# Designing a minibinder against a DUF904 domain-containing protein

The target was a DUF904 domain-containing protein from Xanthomonadales.

Target sequence: MSKVTTDSNLLLKELRVENRKLHRRIASLEAKLISFRGRMAALEKEIKSGNNRELAKILDEISQNEKARSPATQ

Starting binder sequence: SEKELLKKAFYKVMEGLFDLQEIAIELRLEGASEEEIEKLAKEIEEVGEEAVEIFKKFGLSEKEIDELNEKALKAHRKKIEKAEEEEQ

Computed backbone of the complex, before any changes:
């Protein structure tokens, strides 16, 4: 009836959109953490075997994941 | 040297974990569910504890780990402070 009621409905719509965006970002963070855990397992394996070249490669991949671009196959 | 590669590896791991923690903090401030964010924050902390145990097993001392962790945290905080100054 009033501008207050109309503004409240618009606010609810905006909150629903933002809530969906937040859930997608939470899922993305969870995916990044899962990927990070996998790289930790690979890193432990290469340290155990003494493979310094592969270790350096894994470290580069960890740094690159922070730049928001995912590898094509993962 | 092998020791220096281990130190660099640990620093990079902690740097990555602090970045993930920062994303979790941002999401909390933007209104994400406290329950969902707290779960992820605890998982990030657990990965950090796991990393400490792995790098100790392969030869980093408690002192080296503490020094690298503090160095990574200080660099992270400096990065955040710079970003906040640019927003002002």
């Amino acid at each position: 009836m009033s501008k207050v009621t109309t503004d409240s409905n618009l606010l609810l719509k905006e909150l629903r959109v933002e809530n969906r965006k937040l859930h997608r970002r939470i899922a993305s963070l969870e995916a990044k953490l899962i990927s990070f855990r996998g790289r930790m397992a690979a890193l432990e394996k290469e340290i155990k075997s003494g493979n310094n070249r592969e270790l350096a490669k894994i470290l580069d991949e960890i740094s690159q994941n922070e730049k928001a671009r995912s590898p094509a196959t993962q | 040297s092998e020791k220096e590669l281990l130190k660099k590896a640990f620093y990079k791991v902690m740097e990555g974990l602090f970045d993930l923690q920062e994303i979790a903090i941002e999401l909390r401030l933007e209104g994400a569910s406290e329950e969902e964010i707290e779960k992820l924050a605890k998982e990030i902390e657990e990965v950090g504890e796991e990393a400490v145990e792995i790098f100790k097993k392969f030869g980093l001392s408690e002192k080296e780990i503490d020094e690298l962790n503090e160095k990574a945290l200080k660099a992270h905080r400096k990065k955040i402070e710079k970003a906040e100054e640019e927003e002002q």

All structures and outcomes described here are model predictions, and none was tested by experiment.

## Helix 1 and the adjoining loop

The first mutant carried three swaps in the binder's helix 1: E to Y at position 2, L to F at position 5 and E to K at position 15. Once these were introduced, predicted binding was neither tighter nor weaker. Y2 gained only a glancing contact with target I47, while F5 kept target L55 and traded N52 for L59. K15, like E15, just grazed target E66. The starting design remained the current lead.

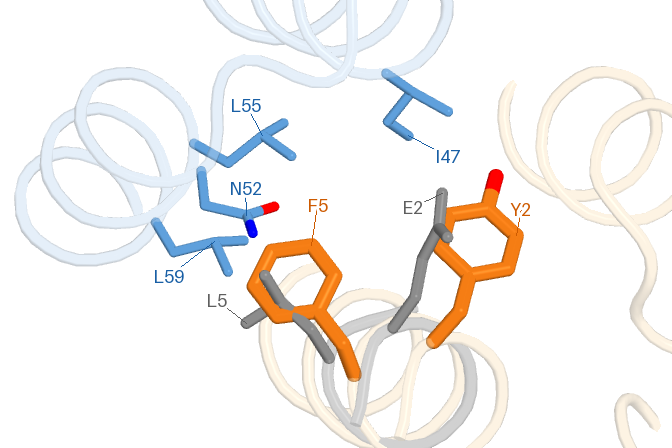
The swaps at binder positions 2 and 5 beside target I47, N52, L55 and L59, with old side chains gray, new ones orange and target residues blue. Only one of the repeated predictions is pictured each time, with dashes for its possible hydrogen bonds; some don't hold up in repeat predictions, and the text doesn't count them.

The next mutant changed A to G at position 32, in the loop, and I to V at position 37, in helix 2. Its predicted affinity was seemingly higher than the current lead's. Both old residues had rested against target I26. V37 still did, whereas G32 only brushed target L22 and I26. Elsewhere, binder L5 gained target A56, and binder K57 lost its salt bridge to target E44. Smaller residues may have let the binder settle differently, though neither swap was tested alone. Both were carried forward.

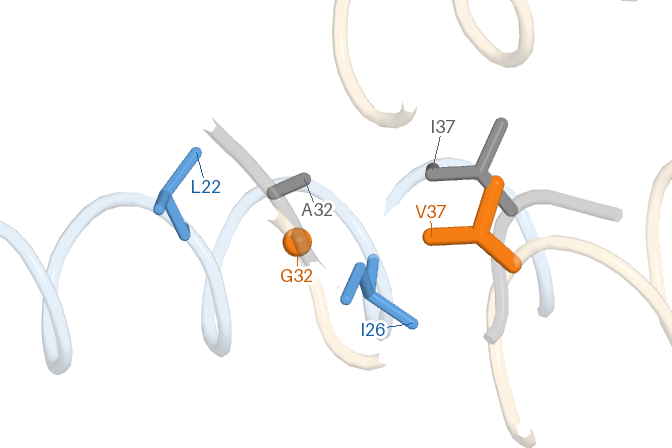
A to G at position 32 and I to V at position 37, with target L22 and I26.

Three swaps followed: E to D at position 26, L to M at position 27 and K to R at position 39. Their combined effect was to lower predicted affinity. Binder E26 had formed a salt bridge with target R25, L27 had covered target R25 and I26, and K39 had lacked a steady partner. The mutant could not be placed reliably, so a shorter acid or a more flexible hydrophobic residue was only a possible cause. The swaps were dropped.

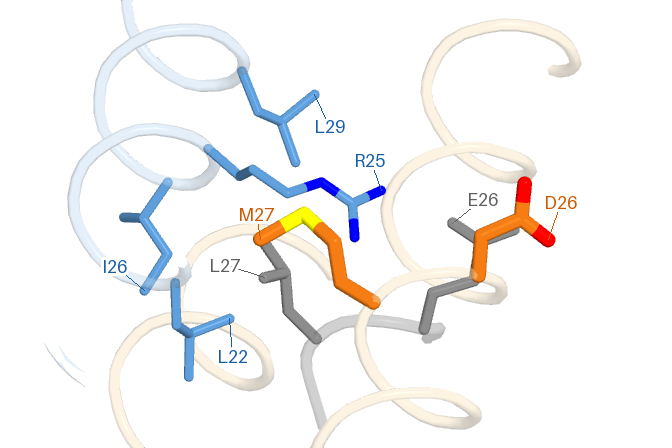
E to D at position 26 and L to M at position 27, with target L22, R25, I26 and L29.

## Helix 2 and the middle of the interface

Once I to V at position 44 and E to Q at position 46 were introduced, predicted binding weakened. V44 still met target L33, but with one carbon fewer. Neutral Q46 barely reached target R37, with which E46 had formed a salt bridge. Binder D19 and K57 also lay near like charges, target E66 and K48 respectively. Poorer electrostatics or thinner packing could have explained the decline, and the current lead was retained.

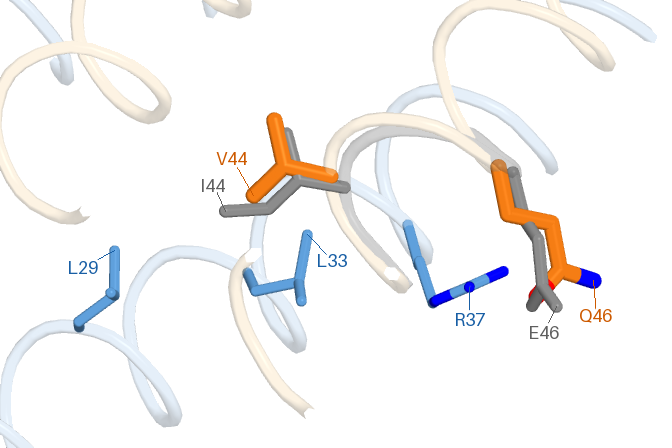
I to V at position 44 and E to Q at position 46, with target L29, L33 and R37.

A mutant with E to K at position 2, E to D at position 30 and F to A at position 55 also appeared to have lower affinity in the model. Its position on the target was uncertain. In the current lead, binder E2 had skimmed target N52, binder E30 had paired with target R25, and F55 had lain against target L43 and I47. Removing that aromatic ring might have left a cavity, but the swaps could not be separated, and none was kept.

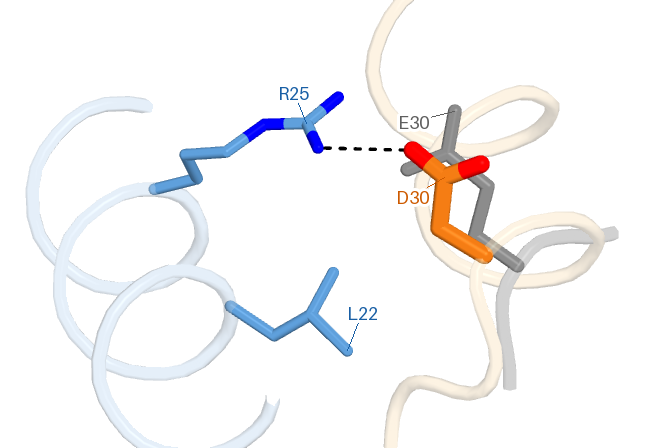
E to D at binder position 30, with target L22 and R25.

Changing A to F at position 24 and I to Y at position 44 lowered the computed affinity. Binder A24 had lightly touched target L29, and I44 had sat against target L33. No dependable complex emerged, although two new rings could plausibly have crowded this patch or the binder's own core. This mutant was set aside.

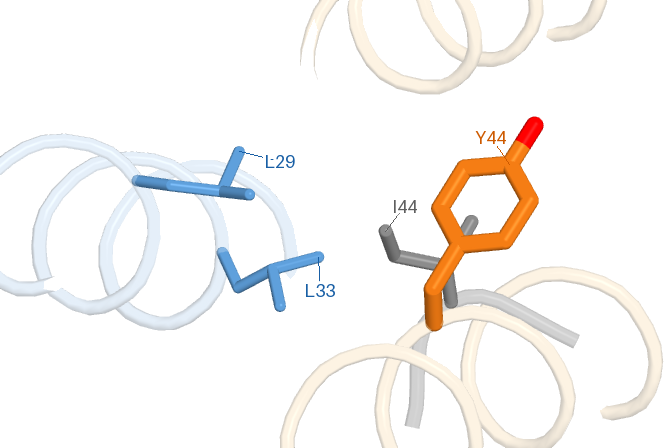
I to Y at binder position 44, with target L29 and L33.

With E to V at position 2 and L to I at position 40, the binder was predicted to become weaker. The contact between binder E2 and target N52 had been marginal, whereas L40 had nestled against target L29 and E30. Isoleucine branches nearer the backbone than leucine and might have fitted less well, but there was no trustworthy pose to confirm this. The current lead stood.

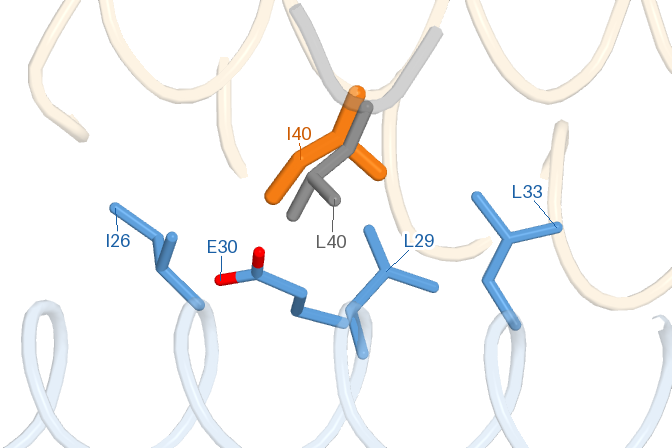
L to I at binder position 40, with target I26, L29, E30 and L33.

The following mutant combined L to W at position 20, E to K at position 26 and V to N at position 47. Its predicted affinity was far lower, and its binding mode was unresolved. Binder L20 had fitted among target L29, K32, L33 and F36, where tryptophan may have been too large. K26 put a positive charge in place of a partner of target R25, and N47 replaced a side chain that had leaned on target F36 and R37. Any of these could have contributed, and all were discarded.

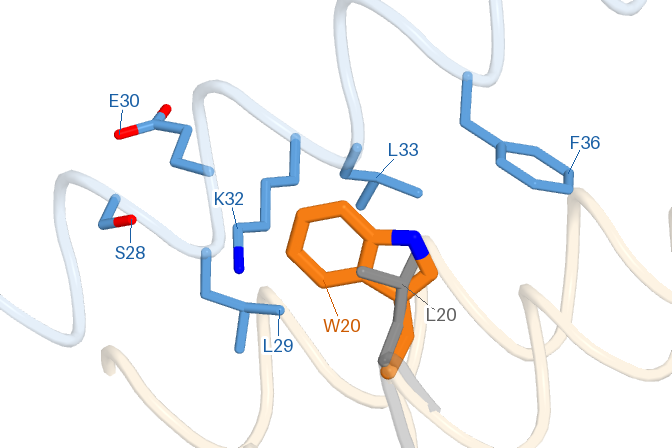
L to W at position 20, with the mutant laid onto the earlier design's pose beside target S28, L29, E30, K32, L33 and F36.

## The two ends of the interface

Swapping F to Y at position 58 and E to K at position 85 raised predicted affinity. Y58, in helix 2, kept the ring's contacts with target I47 and K48 and also reached target E44. Tyrosine's hydroxyl plausibly suited this partly charged surface. Position 85, in helix 3, had no steady target contact either way, though an indirect effect could not be excluded. This mutant became the current lead.

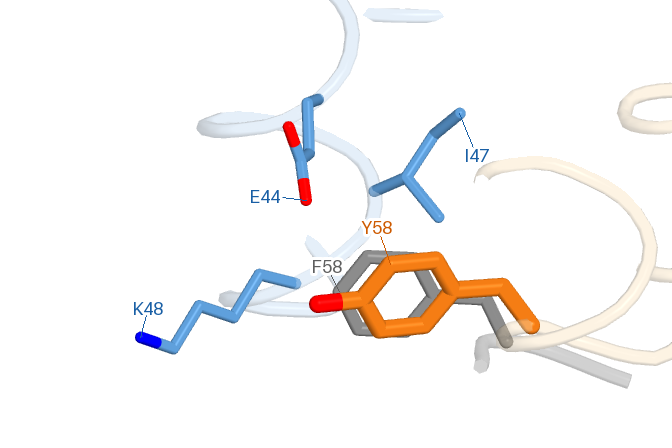
F to Y at binder position 58, with target E44, I47 and K48.

Once E to N at position 2 and E to Q at position 30 were made, modelled binding stayed about the same. Binder N2 still only skimmed target N52. Q30 exchanged the salt bridge with target R25 for a hydrogen bond, and removed a charge that had been close to target E18. The lost attraction and the relieved repulsion may have offset each other. Neither swap was adopted.

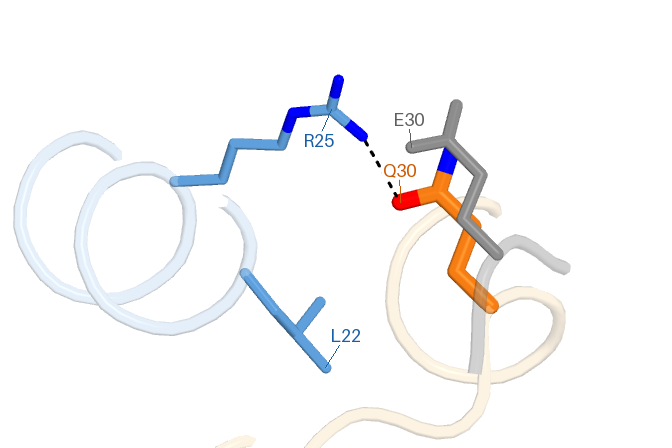
E to Q at binder position 30, with target L22 and R25.

The mutant with E to Q at position 2 and I to M at position 54 seemingly had higher affinity, according to the model. Binder Q2 made fuller contact with target N52, and the longer M54 reached target M40 as well as E44. Binder Y58 gained a hydrogen bond to target E44, and binder I23 and A51 picked up target K32 and M40 respectively, although F55 lost target L43. Extra reach at either swapped position may have helped. Both swaps entered the current lead.

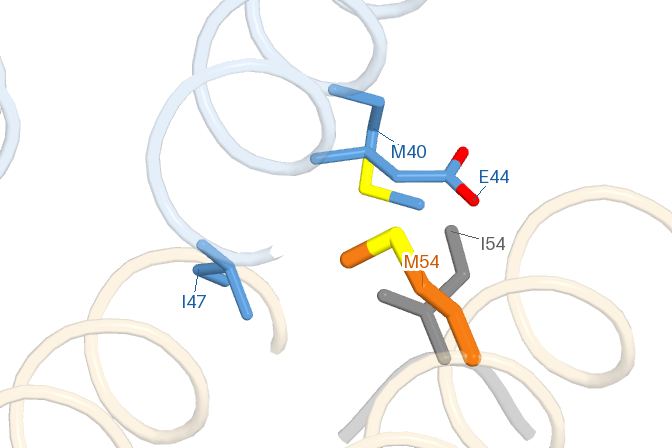
I to M at binder position 54, with target M40, E44 and I47.

## Helix 1 and the flanking helix 2 positions

Next came K to M at position 8, K to R at position 12 and L to F at position 40. Together they reduced predicted affinity. M8 loosened the contact with target L59, and R12 kept target I62 but lost the salt bridge to target E66. F40 added target I26, yet binder V37 lost that residue and binder L20 lost target L29 and L33. The ring may have displaced its neighbours, and the earlier isoleucine mutant was also consistent with a preference for leucine here. The swaps were not kept.

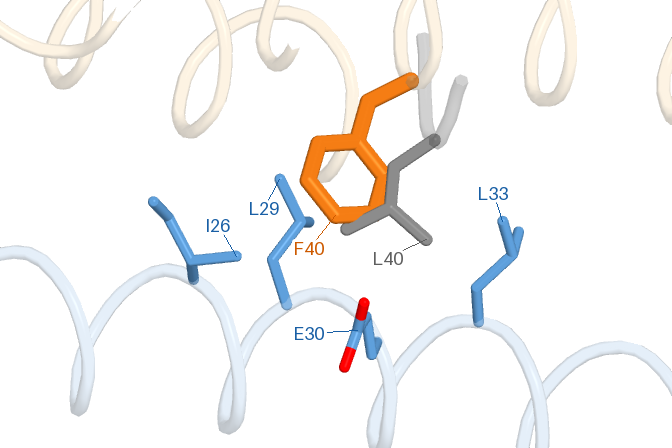
L to F at binder position 40, with target I26, L29, E30 and L33.

After K to A at position 12 and L to E at position 17, the binder was predicted to be neither tighter nor weaker. A12 gave up the salt bridge to target E66 and only grazed target L59 and I62, while E17 kept little of leucine's contact with target F36. In possible compensation, binder I44 and V47 gained target L29 and L33 respectively, and binder E15 no longer crowded target E66. Neither original side chain seemed essential, but the current lead was unchanged.

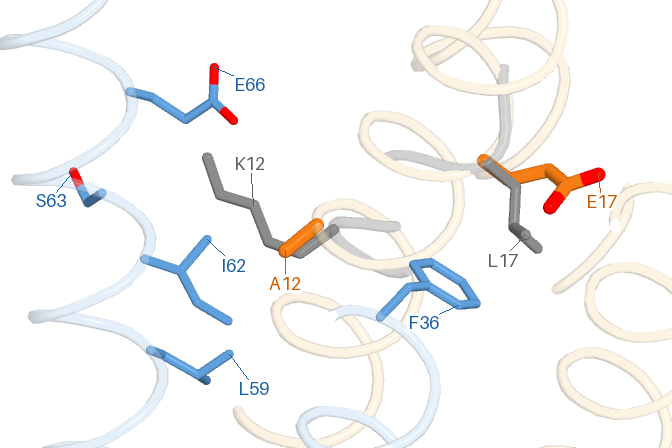
K to A at position 12 and L to E at position 17, with target F36, L59, I62, S63 and E66.

A mutant bearing A to Q at position 9 and E to Y at position 34 showed lower computed affinity. Q9 touched target L55 in addition to L59, and Y34 reached target L22 from a position that had lacked a steady contact. Other contacts shifted both ways, with losses at target K32, A56 and E66 and gains at L43 and E44. A polar amide between leucines may have been costly, but the contacts gave no clear explanation. The mutant was passed over.

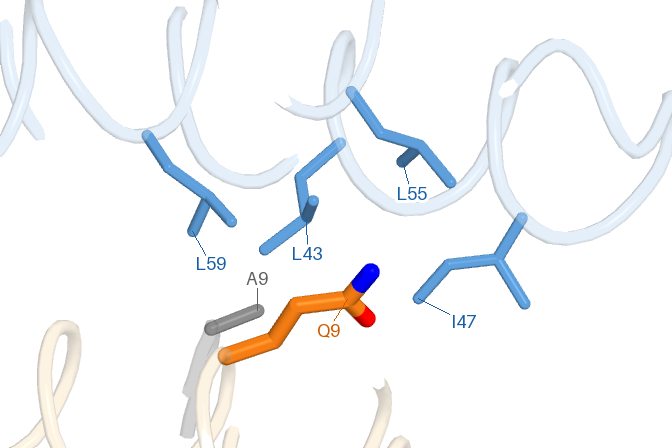
A to Q at binder position 9, with target L43, I47, L55 and L59.

The effect of L to W at position 5 and L to I at position 6 was to lower predicted affinity. W5 kept target N52 and A56 but exchanged L55 for L59. Binder I6 lost leucine's hold on target I47, and the salt bridge between binder K12 and target E66 disappeared. Since phenylalanine had been tolerated at position 5, the still larger ring or the gap at position 6 seemed likelier causes than aromaticity itself. Both leucines stayed.

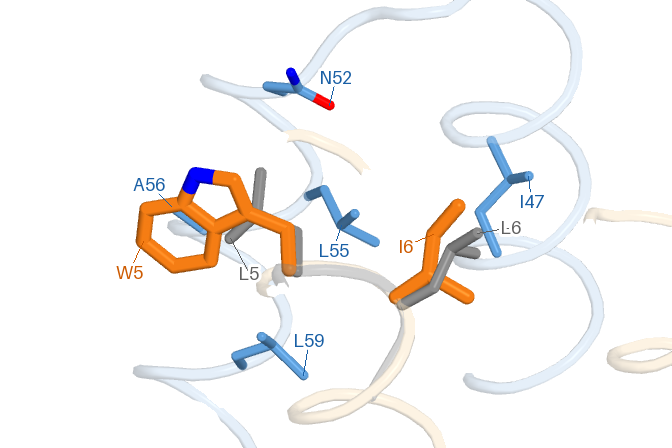
L to W at position 5 and L to I at position 6, with target I47, N52, L55, A56 and L59.

## Around the target's arginines

Once E to M at position 15, G to I at position 16 and V to D at position 47 were introduced, predicted binding tightened. M15 removed a negative charge near target E66. I16 spanned target F36 and I62, where glycine had scarcely touched F36. Binder D47 gave up target F36 but formed a salt bridge with target R37, which neither valine nor the asparagine tried earlier could do. These gains apparently outweighed lost contacts at binder K12, E43 and F55. All three swaps were carried forward, with none individually credited.

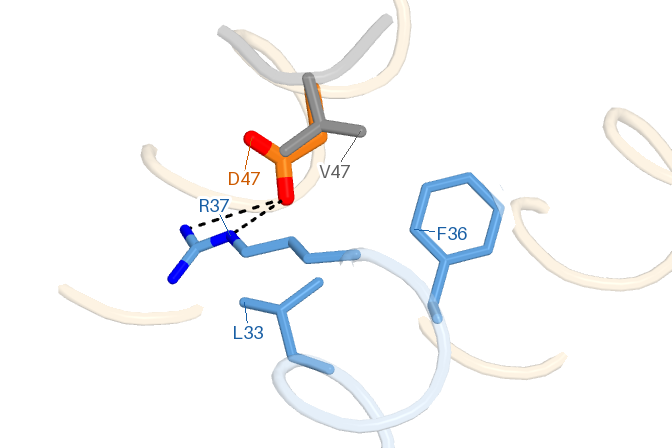
V to D at binder position 47, with target L33, F36 and R37.

The mutant with E to A at position 30 and A to L at position 41 appeared about equal to the current lead in predicted affinity. A30 lost the salt bridge to target R25 and only brushed target L22 and R25. Position 41 made no steady target contact before or after, and binder M54 gained target M40. As with glutamine, the charge at position 30 seemed dispensable, suggesting that the earlier aspartate mutant had suffered from something other than losing this bridge. The current lead was retained.

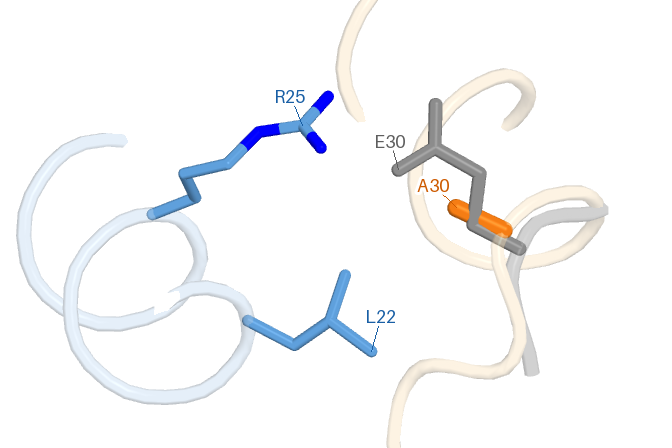
E to A at binder position 30, with target L22 and R25.

## What the target wants from a binder

The best design overall was the mutant that introduced M15, I16 and D47, on top of the earlier Q2, G32, V37, M54, Y58 and K85. It was predicted to bind far better than the starting design, with a confidently modelled interface.

Final binder sequence: SQKELLKKAFYKVMMILFDLQEIAIELRLEGGSEEEVEKLAKEIEEDGEEAVEMFKKYGLSEKEIDELNEKALKAHRKKIEKAEKEEQ

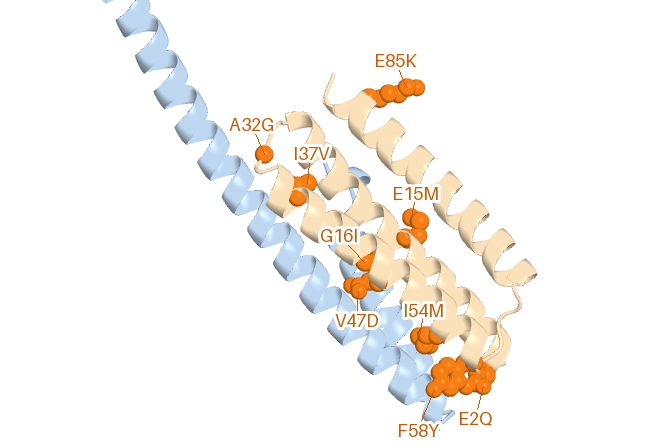
The whole final complex, with the target pale blue, the binder pale orange and side chains that differ from the start as orange spheres.

Although swaps were always tested in groups, the predictions favored medium-sized aliphatic residues along the target's hydrophobic stripe. Binder L20, I23, L27, V37, L40 and I44 covered the stretch around target I26, L29 and L33, while binder V13 and I16 met target F36. Farther along, binder L5, L6 and A9 covered target I47, L55 and L59, and binder M54 and Y58 lay against target E44 and I47.

Among polar contacts, the predictions favored acids facing target R37, supplied in the end by binder E43 and D47, along with glutamine at position 2 beside target N52 and a tyrosine hydroxyl near target E44. They also favored keeping the acid at binder position 26, whereas the salt bridges from positions 12 and 30 appeared optional.

The predictions argued against large aromatic residues at binder positions 20, 24, 40 and 44, tryptophan at position 5, isoleucine in place of leucine at positions 6 and 40, and trimming positions 44 or 55.